# Substitutions in a nanobody against a Microvirga DUF507 protein

The starting design is a 122-residue nanobody that sits against a helical surface of its target, a DUF507 domain-containing protein from Microvirga. The structures described here, and the effect of every substitution, are computed predictions rather than measurements.

Target sequence: MPKQSHPPYRMYSPSLDAMMREVLHTLGDIAFANEVELEKVEESVRDPDLRESIKDKIRTAHQQRRQPYVDLLETLRRQQHRQSFAA

Starting nanobody: QVQLQESGGGLVQPGGSLRLSCAASGYTAETYRDNWVRQAPGEGREWVSGINWDDGSTYYADSVKGRFTIARDNVKNTLYLLMDSLKSDDTAVYYCARYALDLGTQTESYYWGQGTQVTVSS

Here is the predicted structure of the unmutated complex.
Amino acid sequence: MPKQSHPPYRMYSPSLDAMMREVLHTLGDIAFANEVELEKVEESVRDPDLRESIKDKIRTAHQQRRQPYVDLLETLRRQQHRQSFAA
Amino acid sequence: QVQLQESGGGLVQPGGSLRLSCAASGYTAETYRDNWVRQAPGEGREWVSGINWDDGSTYYADSVKGRFTIARDNVKNTLYLLMDSLKSDDTAVYYCARYALDLGTQTESYYWGQGTQVTVSS
Repeated sequence: MPKQSHPPYRMYSPSLDAMMREVLHTLGDIAFANEVELEKVEESVRDPDLRESIKDKIRTAHQQRRQPYVDLLETLRRQQHRQSFAA
Repeated sequence: QVQLQESGGGLVQPGGSLRLSCAASGYTAETYRDNWVRQAPGEGREWVSGINWDDGSTYYADSVKGRFTIARDNVKNTLYLLMDSLKSDDTAVYYCARYALDLGTQTESYYWGQGTQVTVSS
């Protein structure tokens, strides 16, 4: 018997919510480190062309570092949504 | 975009207390983390504390654990930093900052306030 029965409220797995929060925390730490690195270059490199070249490399490395966590967070958000039944 | 506005800085003696506030206005994607960051004279920016918007989980740098408390008032859309047992090396400009992530576009943004000066001096 029982077909899926819908609980009256959204149901989120506590472990799913906890994983999403840890991923967001990691993304925040990565983003802050990137902001600090860019600021140090802005303050220390006087040649504008060299400065922007270094910052572009920093931005590229940042995208590579963050991407697996962004992908994981998207996956977890889709799982959270599929587990919602109604609000 | 989001605007962040700090207040509550000032001059205080060692051992004293202060409460910093950061009023947020404007729109942000719902996935974000709010932070306090400080910059002492001649130093780089140092992350101090953070709080996740979803569940209110809090995080602290080791240098401030047990002395500082981050808190959030969702009704007022205001972030706080309660600073106790202040020391001279807490002297810095304190910024609130918001890390926001739009998962649909994978766009991240880091927003900064203008800062409020905290000076701990005898």

Numbering runs sequentially along each chain and follows no antibody scheme. Target residues are always labelled as such, and all others belong to the nanobody.

CDR3 supplies much of the interface. Y99 lies against target L27, G28 and A31, Y110 against target A31, F32 and E35, and L103 against target L73, E74 and R77, while Q106 and E108 make polar contacts around target R66. In the framework, V37, W47 and W112 gather around target F32, and R45 pairs with target E39. In CDR1, T31 meets target L24 and R77, and R33 meets target H25 and D29. In CDR2, D55 pairs with target R21, and Y59 rests on target H25.

Each mutant is built from, and compared with, the best design so far, called the template.

## L101V/Y110F

L101V/Y110F is expected to weaken the complex with the target. Both positions lie in CDR3. Valine shortens L101, which only grazes the target, and phenylalanine removes the hydroxyl from Y110, which covers target A31, F32 and E35. The mutant cannot be placed reliably on the target, and the loss cannot be assigned to either substitution alone. Neither is kept.

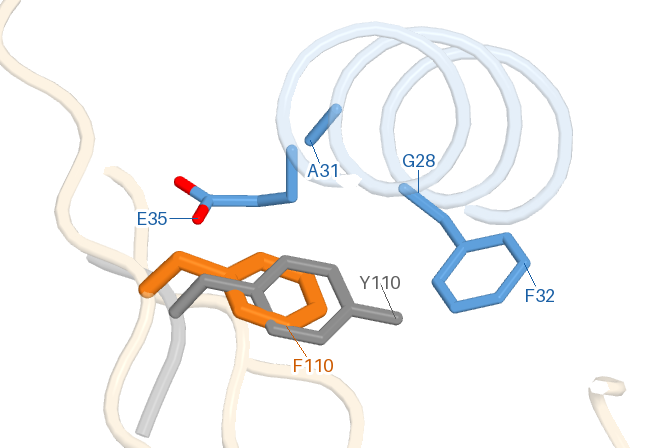
Y110F beside target G28, A31, F32 and E35, with the old side chain in gray, the new one in orange and target residues in blue. The close-ups each come from a single predicted structure, whose polar contacts are dashed; the text goes by what most predictions agree on, which may be fewer bonds.

## Y32H/Y99N

Where Y32H/Y99N is introduced, predicted affinity falls sharply. Y32 in CDR1 only brushes target L24, whereas Y99 in CDR3 lies across target L27, G28 and A31. Glycine and alanine leave room on a helix for a broad ring, which a small, polar asparagine would replace poorly. Y99N is thus the likelier cause, although it is not tested alone and the mutant has no dependable pose. The template stands.

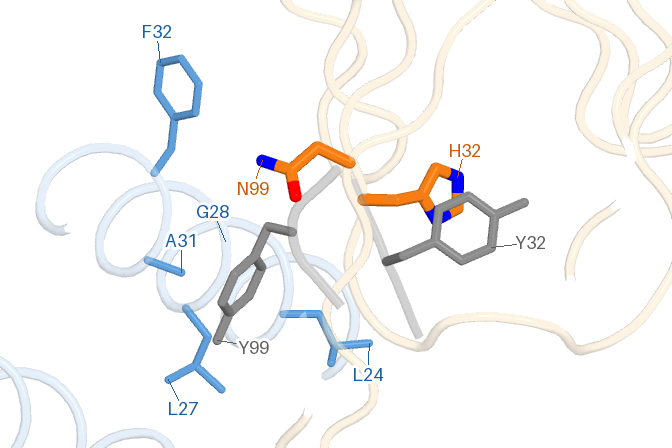
Y99N and Y32H with target L24, L27, G28, A31 and F32.

## E108R

In the predictions, E108R appears to compromise binding severely. This CDR3 glutamate forms a hydrogen bond with target H62 and a salt bridge with target R66. Arginine reverses the charge, probably turning attraction into repulsion, and no convincing arrangement of the complex emerges. E108 stays.

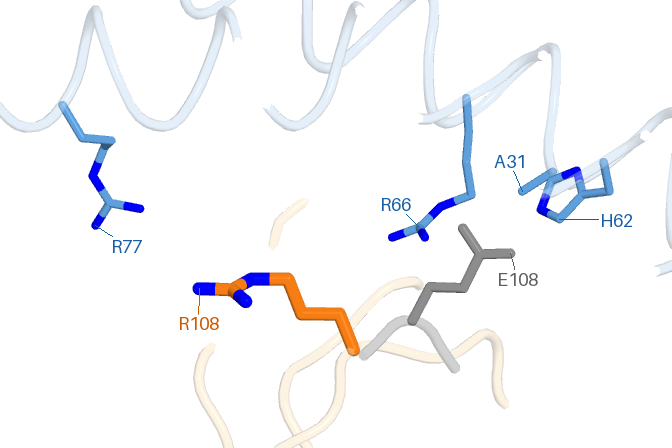
E108R laid onto the template's pose, with target A31, H62, R66 and R77.

## L103R

Compared with the template, the nanobody carrying L103R shows a large loss of predicted affinity. L103 in CDR3 nestles among target L73, E74 and R77. Arginine could in principle pair with target E74, but it also gives up a compact hydrophobic contact and brings positive charge near target R77. These costs plausibly dominate, although the mutant's placement is uncertain. It is discarded.

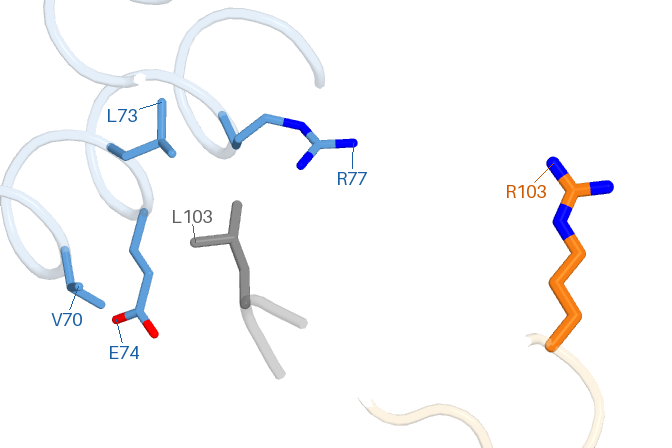
L103R superimposed on the template's pose, with target V70, L73, E74 and R77.

## S57Q/L103N

The S57Q/L103N mutant is predicted to bind the target far worse. S57 in CDR2 makes only glancing contact with target R21, so suspicion falls on position 103, where asparagine is close to leucine in size but polar. Together with L103R, this suggests a need for a nonpolar side chain there. With two substitutions and no reliable pose, however, S57Q cannot be cleared. Neither carries forward.

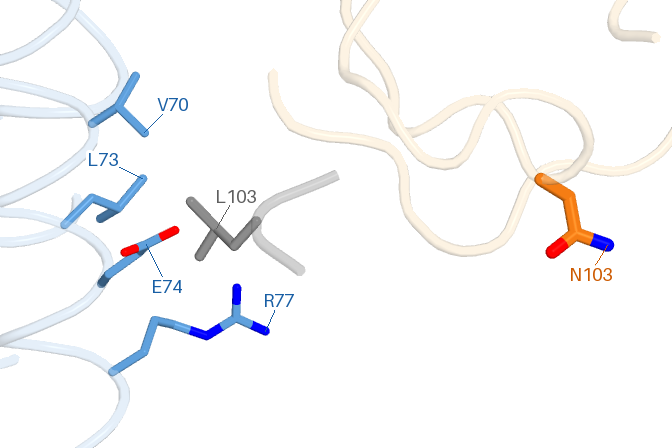
L103N laid onto the template's pose, with target V70, L73, E74 and R77.

## Y59L

Y59L is expected to weaken the complex. In the template, this CDR2 tyrosine rests against target H25. Leucine is hydrophobic but has neither a flat ring nor a hydroxyl, either of which may matter beside a histidine. The mutant's pose is too uncertain to show what leucine does instead, and Y59 is retained.

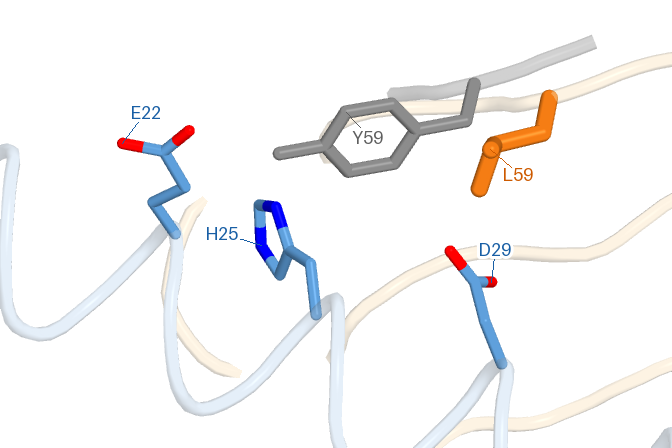
Y59L with target E22, H25 and D29.

## T31F

Where T31F is made, predicted affinity climbs. T31 in CDR1 touches target L24 and forms a hydrogen bond with target R77. Phenylalanine gives up that bond but spreads across target M20, L24 and R77, and the neighbouring E30 gains a salt bridge to target R77. The likely benefit is that more nonpolar surface is covered while the arginine still has a polar partner. This mutant becomes the template.

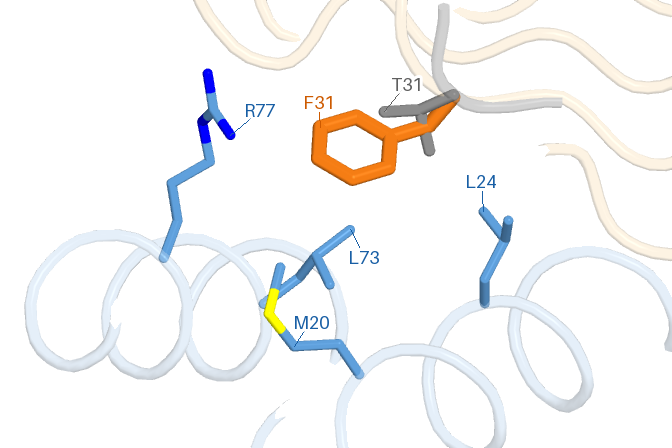
T31F with target M20, L24, L73 and R77.

## S57W

By prediction, S57W appears to boost binding. Serine at this CDR2 position scarcely reaches target R21, whereas tryptophan lies against it. D55 meanwhile loses its contact and salt bridge with the same residue. Aromatic rings often associate favourably with arginine, which may outweigh the lost ion pair here. W57 joins F31 in the template.

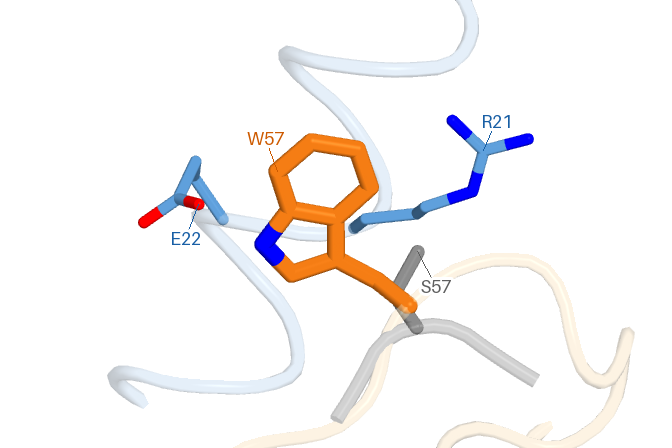
S57W with target R21 and E22.

## R33I

Relative to the template, the nanobody carrying R33I shows a gain in predicted affinity. R33 in CDR1 makes hydrogen bonds to target H25 and the backbone of target G28, plus a salt bridge to target D29. Isoleucine replaces these with packing against target L24 and H25.

Nearby, W47 gains contact with target H25, the salt bridge to target R21 passes from D54 to D55, and W53 and Y99 lose contact with target L24. Burying a charge means stripping away its water, so a snug nonpolar side chain may be worth more here than several polar bonds. I33 is carried forward.

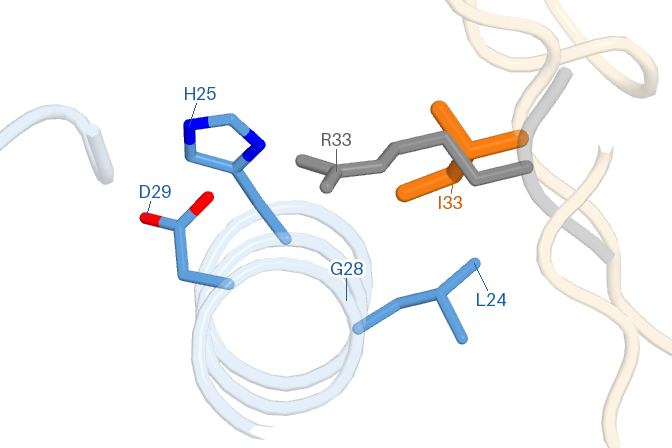
R33I with target L24, H25, G28 and D29.

## N52S

The N52S mutant is predicted to bind the target about equally well. N52 in CDR2 only skims target R21 and L24. Serine settles against target R21, and W53 gains contacts with target M20, R21 and L24, but D55 loses its salt bridge. The changes may simply cancel, and the template keeps N52.

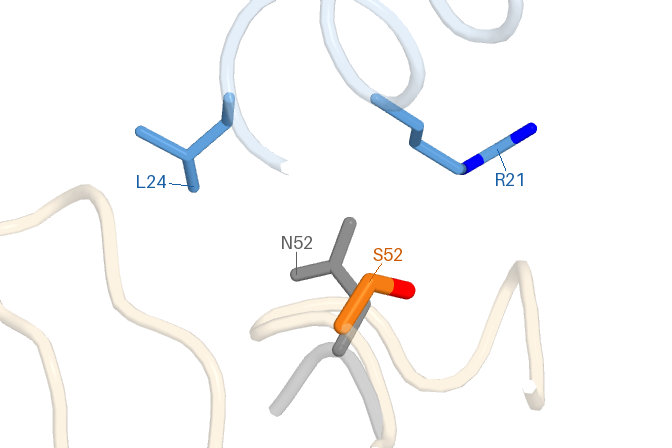
N52S with target R21 and L24.

## Y110R

Y110R is expected to weaken the complex with the target. Arginine at this CDR3 position forms a salt bridge with target E35 but gives up the tyrosine's contacts with target A31 and F32. The nanobody shifts, separating I33 from target L24 and W47 from target F32, and breaking the salt bridge between D55 and target R21. The new charge pair seems a poor exchange for the ring's packing, so Y110 remains.

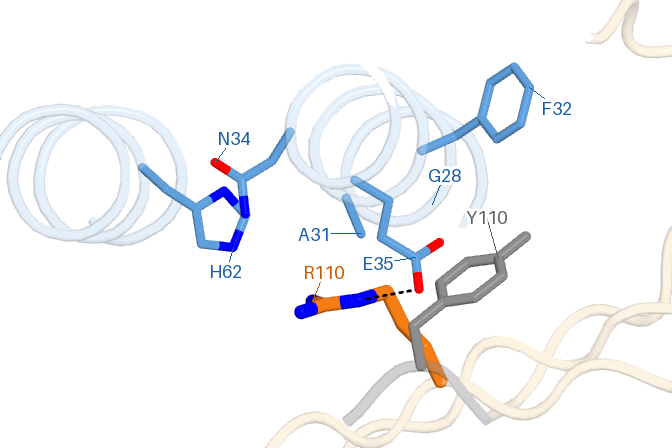
Y110R with target G28, A31, F32, N34, E35 and H62.

## Y32R

Where Y32R is made, predicted affinity is preserved. Both side chains at this CDR1 position make only marginal contact with target L24, which probably explains why so different a residue is tolerated. Y99 regains contact with target L24 without evident benefit. The tolerance fits the earlier suspicion that Y99N was the damaging half of Y32H/Y99N. The template is unchanged.

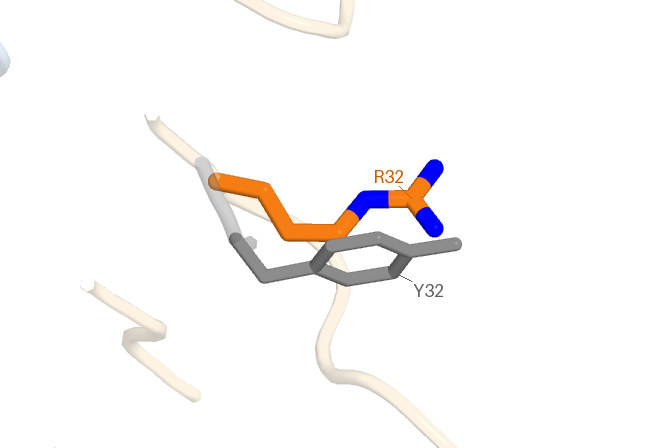
Y32R, with no target residue close enough to be drawn.

## A29S/W57S

In the predictions, A29S/W57S appears to boost binding. Position 29 in CDR1 has no consistent target contact as either alanine or serine. Restoring S57 removes the tryptophan's packing against target R21, and the D55 salt bridge also goes. In exchange, N52 lies against target R21 and forms a hydrogen bond to its backbone, while W53 reaches target M20.

Tryptophan was favoured at position 57 before R33I was made, so its value may depend on its surroundings. Alternatively, S29 may help indirectly through loop shape. The two effects cannot be separated, and both substitutions enter the template.

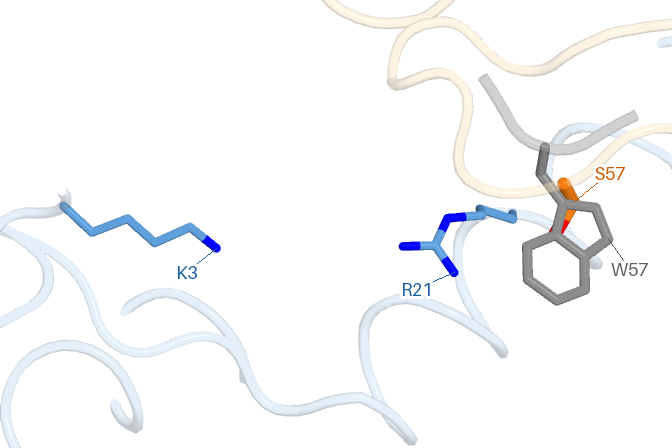
W57S with target K3 and R21.

## N52S revisited

Compared with this template, the nanobody carrying N52S shows essentially no change in predicted affinity. Serine stays against target R21 but lacks the asparagine's hydrogen bond to its backbone. Y59 now bonds to that backbone, and S57 gains contact with the same residue, so the neighbours appear to compensate. N52 is again retained.

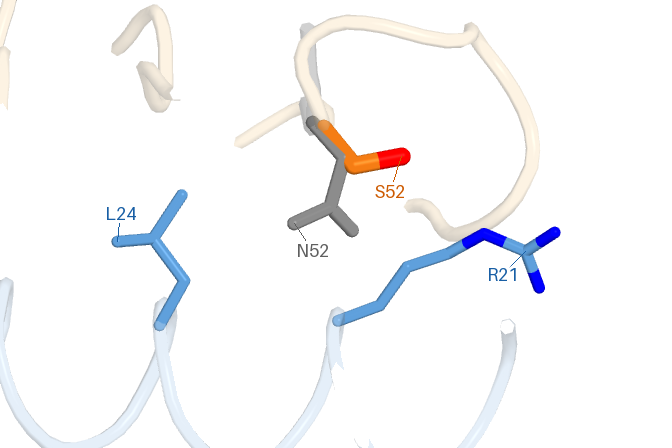
N52S beside target R21 and L24.

## L101P

The L101P mutant is predicted to bind the target worse. L101 in CDR3 now contacts target L24, and proline does too. The losses lie elsewhere: F31 leaves target L24, L103 leaves target R77, and the backbone hydrogen bond linking Q106 to target R66 disappears. Proline restricts backbone geometry and may thereby disturb how the loop presents its other residues. L101 stays.

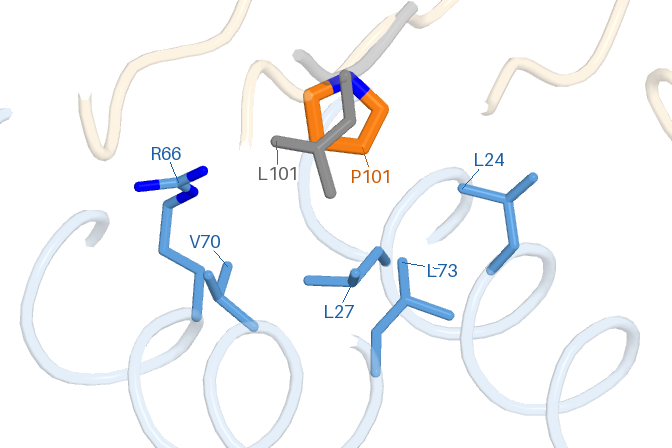
L101P with target L24, L27, R66, V70 and L73.

## Y59H

Y59H is expected to weaken the complex greatly. In this template, Y59 in CDR2 lies against target E22 and H25 and forms a hydrogen bond with the glutamate. Histidine instead meets target F32 in a shifted pose. I33 and W47 both lose target H25, and N52 loses its hydrogen bond to target R21. Since leucine also fares poorly, the site seems to favour tyrosine's combination of ring, reach and hydroxyl. The substitution is not kept.

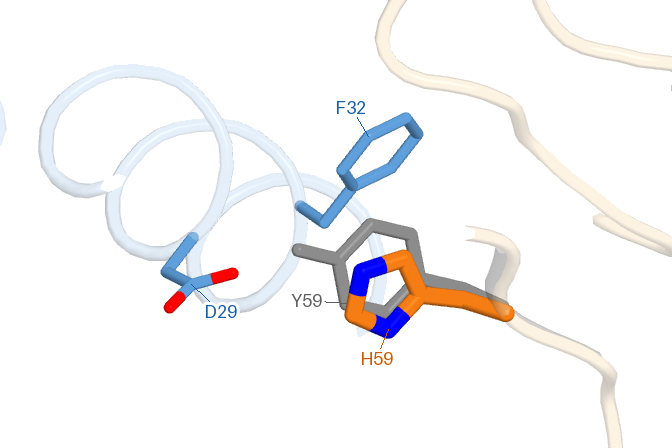
Y59H with target D29 and F32, with the template laid onto the mutant's pose.

## A29S/T31F/R33I

The best design overall carries A29S/T31F/R33I, with position 57 back at its original serine. It is predicted to bind far better than the starting design, and its interface is modelled with confidence.

Final nanobody: QVQLQESGGGLVQPGGSLRLSCAASGYTSEFYIDNWVRQAPGEGREWVSGINWDDGSTYYADSVKGRFTIARDNVKNTLYLLMDSLKSDDTAVYYCARYALDLGTQTESYYWGQGTQVTVSS

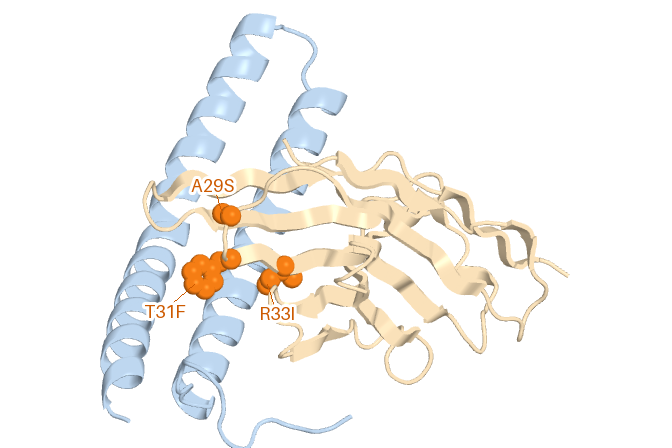
The whole final complex, with the target in pale blue, the nanobody in pale orange and the side chains of A29S/T31F/R33I as orange spheres.

## What this target wants from a binder

The predictions favour hydrophobic and aromatic coverage of the target's helices. In CDR1, that means a large ring at position 31 over target M20 and L24, and a branched nonpolar residue at 33 against target L24 and H25. Tyrosine is preferred at 59 beside target E22 and H25, at 110 over target A31 and F32, and probably at 99 over target G28. Leucine suits position 103 beside target L73. Framework residues V37, W47 and W112 surround target F32, although no mutant tests them.

Complementary charges accompany this packing. The clearest preference is for an acidic residue at 108, facing target H62 and R66. The final model also pairs E30 with target R77, D54 with target R21, and R45 with target E39. Positions 32 and 52 tolerate the single substitutions tried, while the preference at 57 may depend on context.

The predictions disfavour reversing the charge at 108, placing polar or charged residues at 103, putting proline at 101, replacing Y59 with leucine or histidine, and trading the ring at 110 for a salt bridge.